A nanobody against a Comamonadaceae thermonuclease family protein

The surface this nanobody covers is a patch of beta strands and a neighbouring loop on a thermonuclease family protein from Comamonadaceae. Hydrophobic side chains lie there among lysines, an arginine and an asparagine. All structures and binding effects here are computed, and none was measured.

Target sequence: MMPTRALVAAASAAFFWTIPVAAQQFDVKVIGVADGDTLNVLVFDGAVKTPRRVRLSGIDAPEKAQPFGMVARQALSHLAYGRMGRMDCRSTDQYGRSVCMVRVDGVDVGLRMIEQGLAWHYKRYASTQPRQEAGSYAVAELNARASKAGLWRELGTAAEPVPPWEWRRVPSNASALKN

Starting nanobody: QVQLVESGGGLVQAGGSLRLSCAVSGRTSSIFAMGWFRQAPGKEREFVATILWREGVPLYADSVKGRFTISRDTAKNMVFLQMNSLKIEDTALYYCAVSTSPDFEGLQKPEGYSYWGQGTQVTVSS

This is the structural model for those sequences.
Amino acid sequence: MMPTRALVAAASAAFFWTIPVAAQQFDVKVIGVADGDTLNVLVFDGAVKTPRRVRLSGIDAPEKAQPFGMVARQALSHLAYGRMGRMDCRSTDQYGRSVCMVRVDGVDVGLRMIEQGLAWHYKRYASTQPRQEAGSYAVAELNARASKAGLWRELGTAAEPVPPWEWRRVPSNASALKN
Amino acid sequence: QVQLVESGGGLVQAGGSLRLSCAVSGRTSSIFAMGWFRQAPGKEREFVATILWREGVPLYADSVKGRFTISRDTAKNMVFLQMNSLKIEDTALYYCAVSTSPDFEGLQKPEGYSYWGQGTQVTVSS
């Protein structure tokens, strides 16, 4: 008479420790404009003020050395520099910039850059952009093209606008992006 | 004319402290930032620290973080550099500078500054 040993397999529940996603919305002051799609901000966290480099989500503006590059920078500066705003951050890019939508005085500044014909809706990396926002940016670009706003007045000319992602692929232009 | 006058330099033993001062006089555009640079013999002028004028937010070179403190008095148009735990390699001519351009990323480069003082010597001995 042998007692049957039941092997109780202890199912180890692997508890994956999930770290809560940090708050993605911030009160900010715009303290610099590097180019037509890049800001420097102070992020307010109580009494703490932290500088952060911000890439505007869903847009790509002409590079500084590119036609309309300085106009785009100046337009973003007019919209945002020195002002309080609110930003909604979606990711961090490979250069360490926070990728965010930024509102200043109720204005989505990235959308406004597209409306003025000073930036493209950058669809290739729009996977982090909310669907409704991406739709608004797409419509804004179509309207800017149709009204020949900003850089779109050169459409069909010898000075045809080159998207920044194509402009950057030319080696001599890539070298010019270094300060 | 805008003039920057540094003071507070001198000779100090390693591990000692100095406090540099800089006063801005004359008419200028709105100050964006005030900063300190230094130049040792045979070396390029290097960034030490700067402070955003309105916001009071400091930026430091890695080599001085935790040892140096920049501060400002906006009413007197003055900037200060408290230098603690001084090292022999801190020996340099220290320049005060004013930026009037809202170019945040330019603040760690000499080119980001419009006005310069003549410098004050800091010498750290063993």
């Amino acid at each position: 008479m042998m007692p049957t040993r039941a092997l109780v397999a202890a199912a180890s529940a692997a508890f994956f420790w999930t770290i809560p996603v940090a708050a993605q919305q911030f009160d900010v002051k715009v303290i610099g404009v590097a180019d037509g799609d890049t800001l420097n901000v102070l992020v307010f966290d109580g009494a703490v003020k932290t500088p952060r480099r911000v890439r505007l989500s869903g847009i790509d503006a002409p590079e500084k050395a590119q036609p309309f590059g300085m106009v785009a920078r100046q337009a973003l500066s007019h919209l945002a520099y020195g002002r309080m705003g609110r930003m909604d951050c979606r990711s961090t890019d490979q250069y360490g910039r926070s990728v965010c939508m930024v509102r200043v005085d109720g204005v989505d500044v990235g959308l406004r850059m597209i409306e003025q014909g000073l930036a493209w809706h950058y669809k290739r990396y729009a996977s982090t952009q909310p669907r409704q926002e991406a739709g608004s940016y797409a419509v804004a670009e179509l309207n800017a093209r149709a009204s020949k706003a900003g850089l779109w007045r050169e459409l069909g000319t010898a000075a045809e606008p080159v998207p920044p992602w194509e402009w950057r692929r030319v080696p001599s232009n890539a070298s010019a992006l270094k300060n | 004319q805008v003039q920057l006058v540094e003071s507070g330099g001198g000779l100090v033993q390693a591990g000692g402290s100095l406090r540099l001062s800089c006063a801005v006089s004359g008419r200028t555009s709105s100050i964006f930032a005030m900063g300190w640079f230094r130049q040792a013999p045979g070396k390029e002028r290097e960034f030490v620290a700067t402070i955003l004028w309105r916001e009071g937010v400091p930026l430091y070179a890695d080599s001085v973080k935790g040892r140096f403190t920049i501060s400002r008095d906006t009413a007197k148009n003055m900037v200060f550099l408290q230098m603690n735990s001084l090292k022999i390699e801190d020996t340099a001519l220290y320049y005060c500078a004013v930026s009037t351009s809202p170019d945040f990323e330019g603040l760690q480069k000499p080119e980001g500054y419009s006005y310069w003082g003549q410098g004050t010597q800091v010498t750290v001995s063993s």

Numbering runs sequentially along each chain, not by an antibody scheme. The binder's CDR2 loop faces target K29, L42, K49 and P51, its CDR3 reaches I31, N40, P51, R53 and Y81, and its CDR1 also meets Y81. Each step makes one binder mutation in the template, meaning the best design so far.

Step 1, E105P in CDR3, gives a large predicted loss. The glutamate lies against target N40 and R53, hydrogen bonding to the first and forming a salt bridge with the second. Proline's side chain can do neither and also restricts the backbone, which may be why the variant cannot be placed reliably.

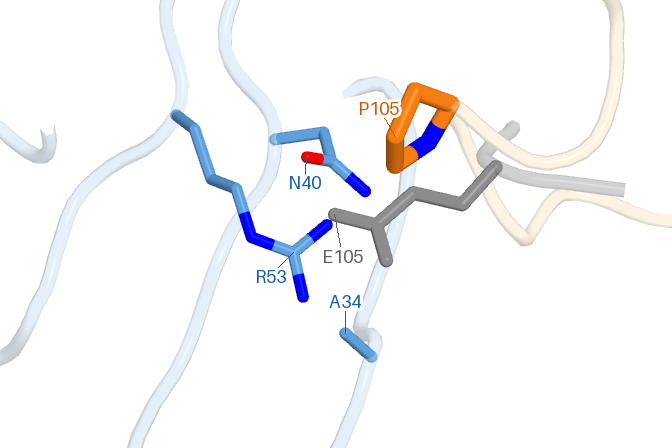
E105P with target A34, N40 and R53, showing the old side chain in gray, the new in orange and target residues in blue. These views use one predicted model apiece and draw its polar contacts as dashes; some don't hold up in repeat predictions, and the text doesn't count them.

Step 2, L59M in CDR2, underperforms badly in silico. The leucine only grazes target P51, yet with the more flexible methionine no dependable binding arrangement emerges. So slight a contact does not explain the result.

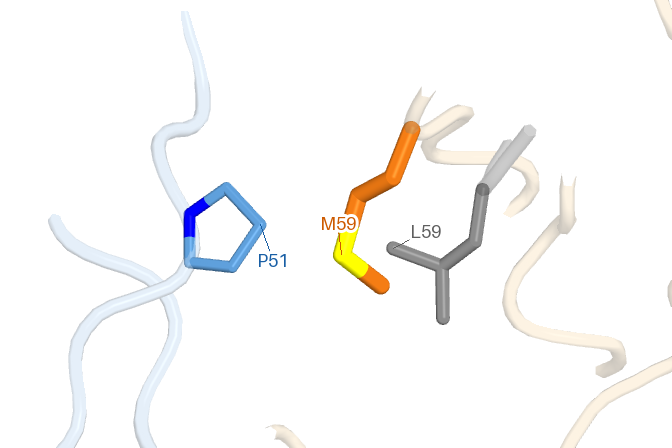
L59M beside target P51.

Step 3, E55Q in CDR2, is expected to reduce affinity sharply. The glutamate rests against target K29 and L42, with a salt bridge to K29 and a backbone hydrogen bond to K49. Glutamine keeps nearly the same shape without the charge, and the binder's placement becomes uncertain, suggesting that the charge pair matters.

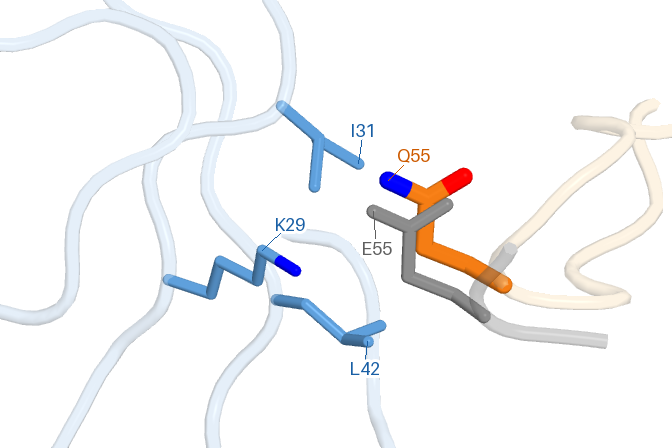
E55Q with target K29, I31 and L42.

Step 4, L52N in CDR2, leaves predicted binding about the same. The leucine brushes target I31, while asparagine makes no lasting contact. Elsewhere, binder E55 gains contact with target I31, binder P102 a backbone hydrogen bond with target V33, and binder D103 a salt bridge with target K64. Meanwhile target K49 loses its contacts with binder E55 and V57, and target P51 parts from binder F104. These shifts may cancel, and the mutation is not kept.

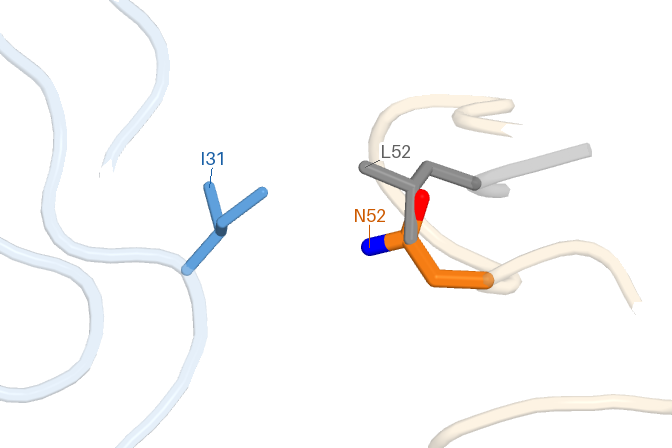
L52N beside target I31.

Step 5, F104G in CDR3, brings a heavy predicted loss. The phenyl ring sits against target I31, N40 and P51. Glycine removes that surface and loosens the loop, and either effect could account for the lack of a convincing complex.

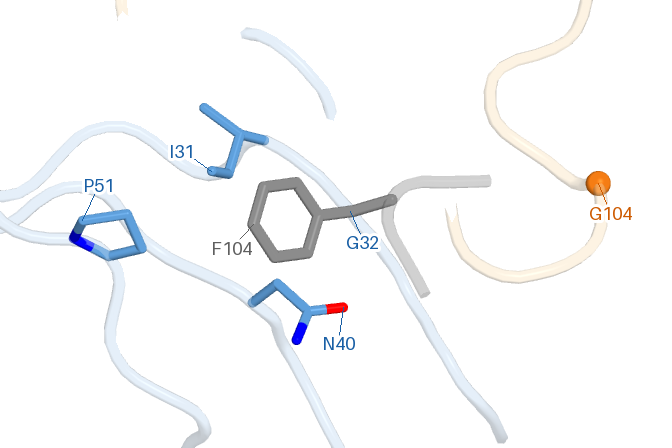
F104G laid onto the template's pose, with target I31, G32, N40 and P51.

Step 6, E55N, strongly underperforms the template in silico. Asparagine is neutral and shorter than glutamate, so it cannot keep the salt bridge to target K29 and probably reaches L42 less well. As with glutamine, the binder finds no reliable position.

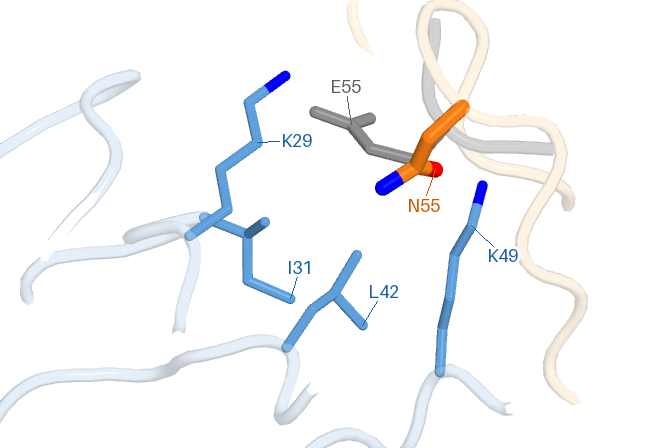
E55N laid onto the template's pose, with target K29, I31, L42 and K49.

Step 7, F104L, is expected to reduce affinity greatly. Leucine is still hydrophobic, but yields no trustworthy complex. The surface formed by target I31, N40 and P51 seems to need the size or flat face of the ring. The starting design remains the template.

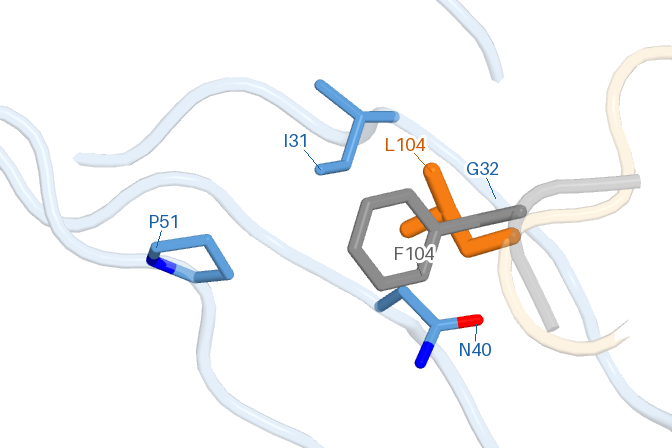
F104L laid onto the template's pose, with target I31, G32, N40 and P51.

Step 8, V57F in CDR2, outperforms the template in silico. Phenylalanine meets the same target residues as valine: L42, K49 and P51. The larger ring plausibly covers them more fully, since even lysine offers a nonpolar stretch below its charged tip. Binder L52 also settles against target I31. V57F joins the template.

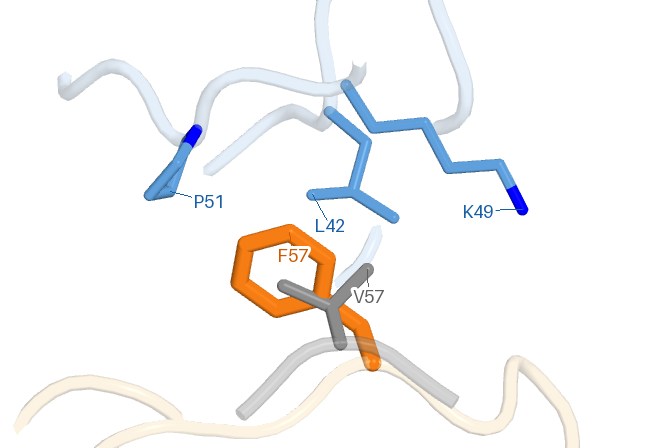
V57F with target L42, K49 and P51.

Step 9, P102M in CDR3, makes little predicted difference. Methionine keeps proline's contact with target Y81, reaches S77 on a target helix, and forms a backbone-to-backbone hydrogen bond with target V33. Binder F32 also gains contact with target I31. Added contacts need not bring a benefit, and the template keeps proline.

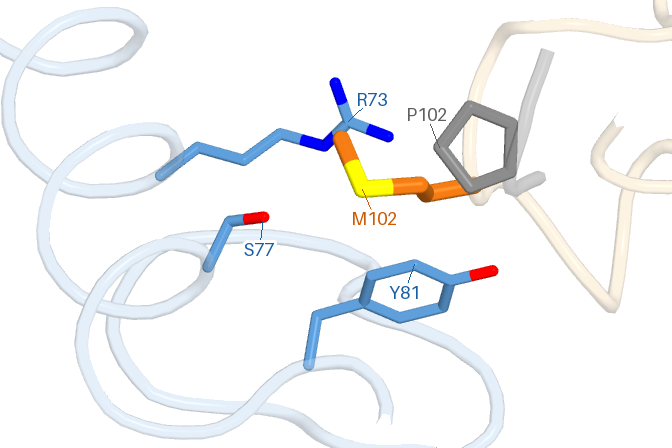
P102M with target R73, S77 and Y81.

Step 10, E105L, produces a steep predicted loss. Leucine offers bulk but neither the hydrogen bond to target N40 nor the salt bridge to R53, and the complex is no longer well defined. Since leucine lacks proline's backbone constraint, lost polar chemistry is the likelier common cause of both results at this position.

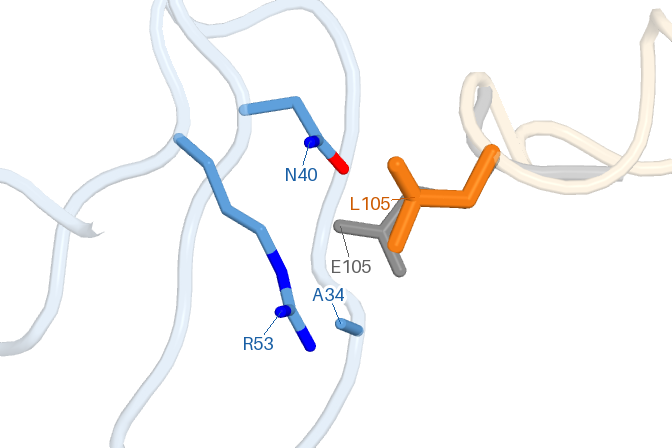
E105L laid onto the template's pose, with target A34, N40 and R53.

Step 11, E55D, is expected to reduce affinity. In the current template, glutamate lies against target K29, I31 and L42. Aspartate retains the contact and salt bridge with K29 but, being one carbon shorter, loses I31 and L42. Charge appears sufficient to preserve the arrangement, while length adds useful packing. Glutamate stays.

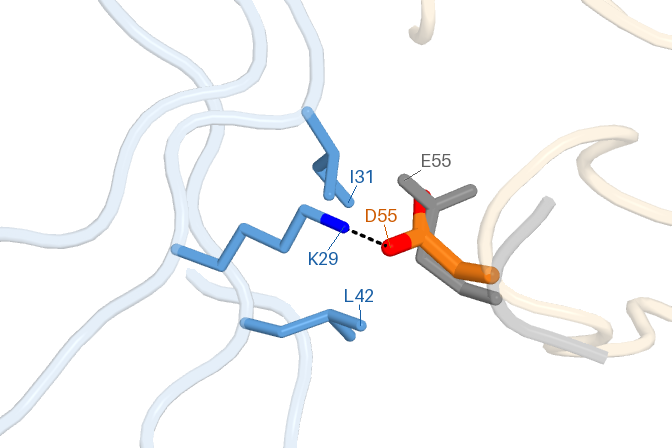
E55D with target K29, I31 and L42.

Step 12, F57Y, performs on a par with the template in silico. Tyrosine covers target L42, K49 and P51 just as phenylalanine does, and its hydroxyl gains no hydrogen bond to the target. The ring seems to be what counts, and phenylalanine is retained.

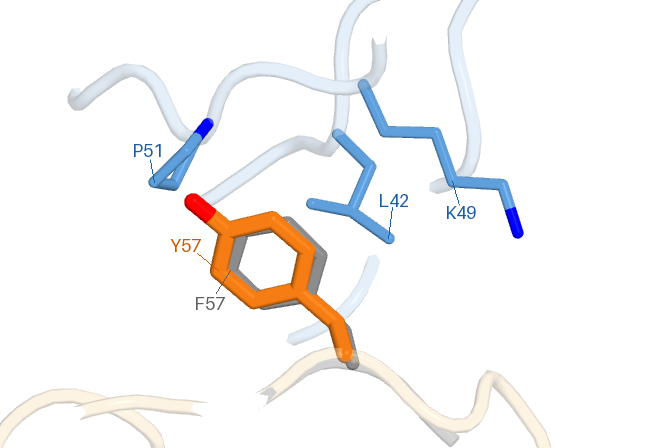
F57Y with target L42, K49 and P51.

Step 13, R54N in CDR2, leaves expected affinity essentially unchanged. Arginine puts a positive charge near target K29, whereas the neutral asparagine merely skims that lysine. Binder F32 also picks up target I31. Removing the apparent repulsion brings no clear benefit, perhaps because it costs little to begin with, and arginine stays.

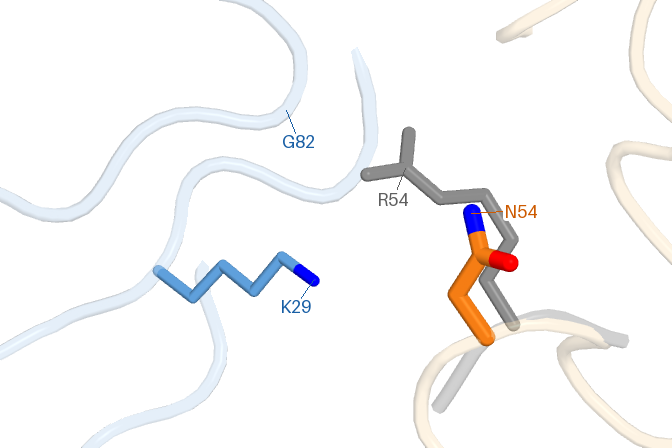
R54N with target K29 and G82.

Step 14, L52I, results in a large predicted loss. The leucine now rests on target I31, and its isomer leaves the binder without a credible placement. Lost contact alone is a weak explanation, because asparagine is tolerated here in the starting design. Isoleucine branches next to the backbone, unlike either residue, and may disturb the loop's shape.

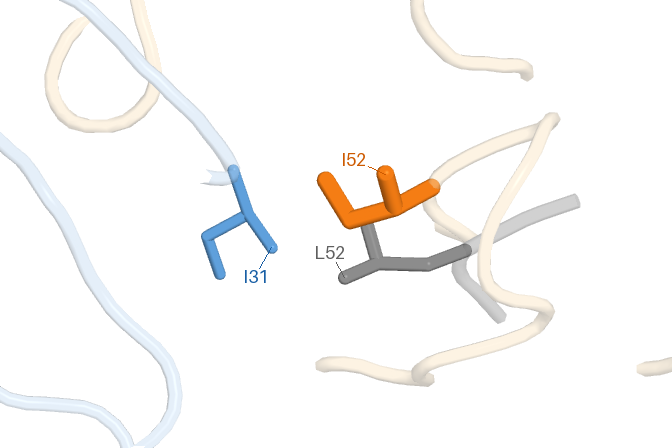
L52I beside target I31.

Step 15, E55W, underperforms by a wide margin in silico. Tryptophan gives up the salt bridge to target K29 and brings a bulky ring to where glutamate fits alongside I31 and L42. No reliable complex is found, so hydrophobic bulk apparently cannot replace the charge.

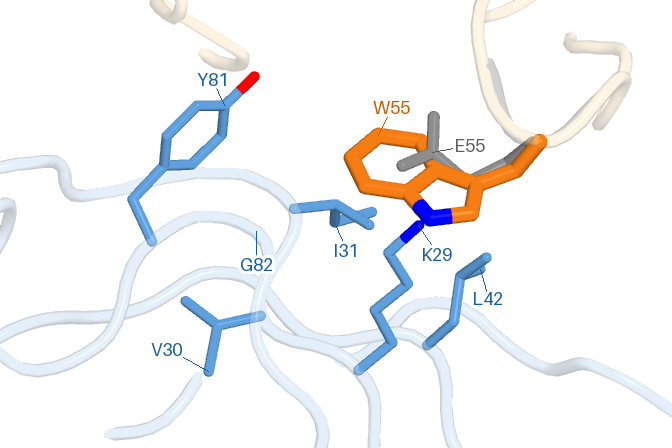
E55W laid onto the template's pose, with target K29, V30, I31, L42, Y81 and G82.

Step 16, F104L, now in the template carrying V57F, again gives a severe predicted loss. Without the ring against target I31, N40 and P51, the binder's position is once more unresolved. The aromatic residue added in CDR2 does not appear to compensate for the one removed from CDR3.

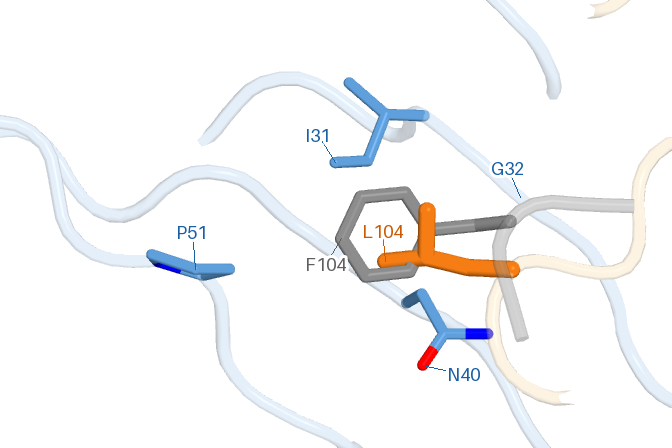
F104L with target I31, G32, N40 and P51.

Step 17, P102L, is expected to enhance affinity. Leucine keeps the contact with target Y81 and adds a backbone-to-backbone hydrogen bond with target V33, although binder E105 loses its packing against target N40. Replacing proline frees a backbone NH and relaxes the loop, which may help. Yet methionine makes the same bond without a predicted gain, so leucine's shape or lower flexibility may contribute; the contacts do not settle this. P102L is carried forward.

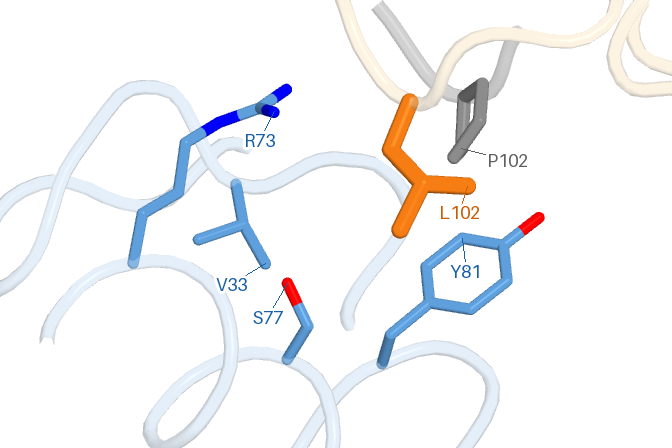
P102L with target V33, R73, S77 and Y81.

The best design is V57F+P102L. It far outperforms the starting nanobody in silico, though its interface is predicted with only moderate confidence.

Final sequence: QVQLVESGGGLVQAGGSLRLSCAVSGRTSSIFAMGWFRQAPGKEREFVATILWREGFPLYADSVKGRFTISRDTAKNMVFLQMNSLKIEDTALYYCAVSTSLDFEGLQKPEGYSYWGQGTQVTVSS

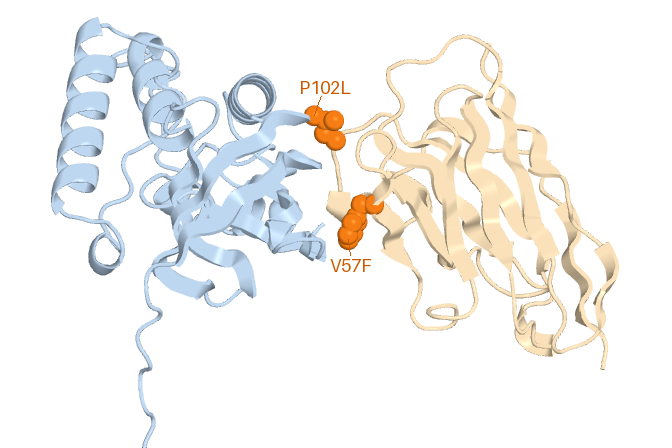
The whole final complex, with the target in pale blue, the binder in pale orange and the side chains changed by V57F+P102L as orange spheres.

The predictions favor a binder that covers this target's nonpolar strand surface with aromatic rings and meets the nearby polar residues with glutamates. Binder F104 lies over target I31, N40 and P51, and position 57 does best with phenylalanine or tyrosine over target L42, K49 and P51. Binder E55 supplies both a negative charge for target K29 and the length to reach I31 and L42. Binder E105 hydrogen bonds to target N40, although its earlier salt bridge to R53 is not among the final contacts. At binder position 102, leucine is preferred, lying against target Y81 with its backbone bonded to V33. Binder F32 and L52 complete the cover of target I31, with F32 also meeting Y81.

The predictions argue against neutralizing or shortening binder E55, replacing E105 with a nonpolar residue, or shrinking F104. They also disfavor the seemingly mild L52I and L59M, so a similar side chain is not necessarily a safe substitute on this surface.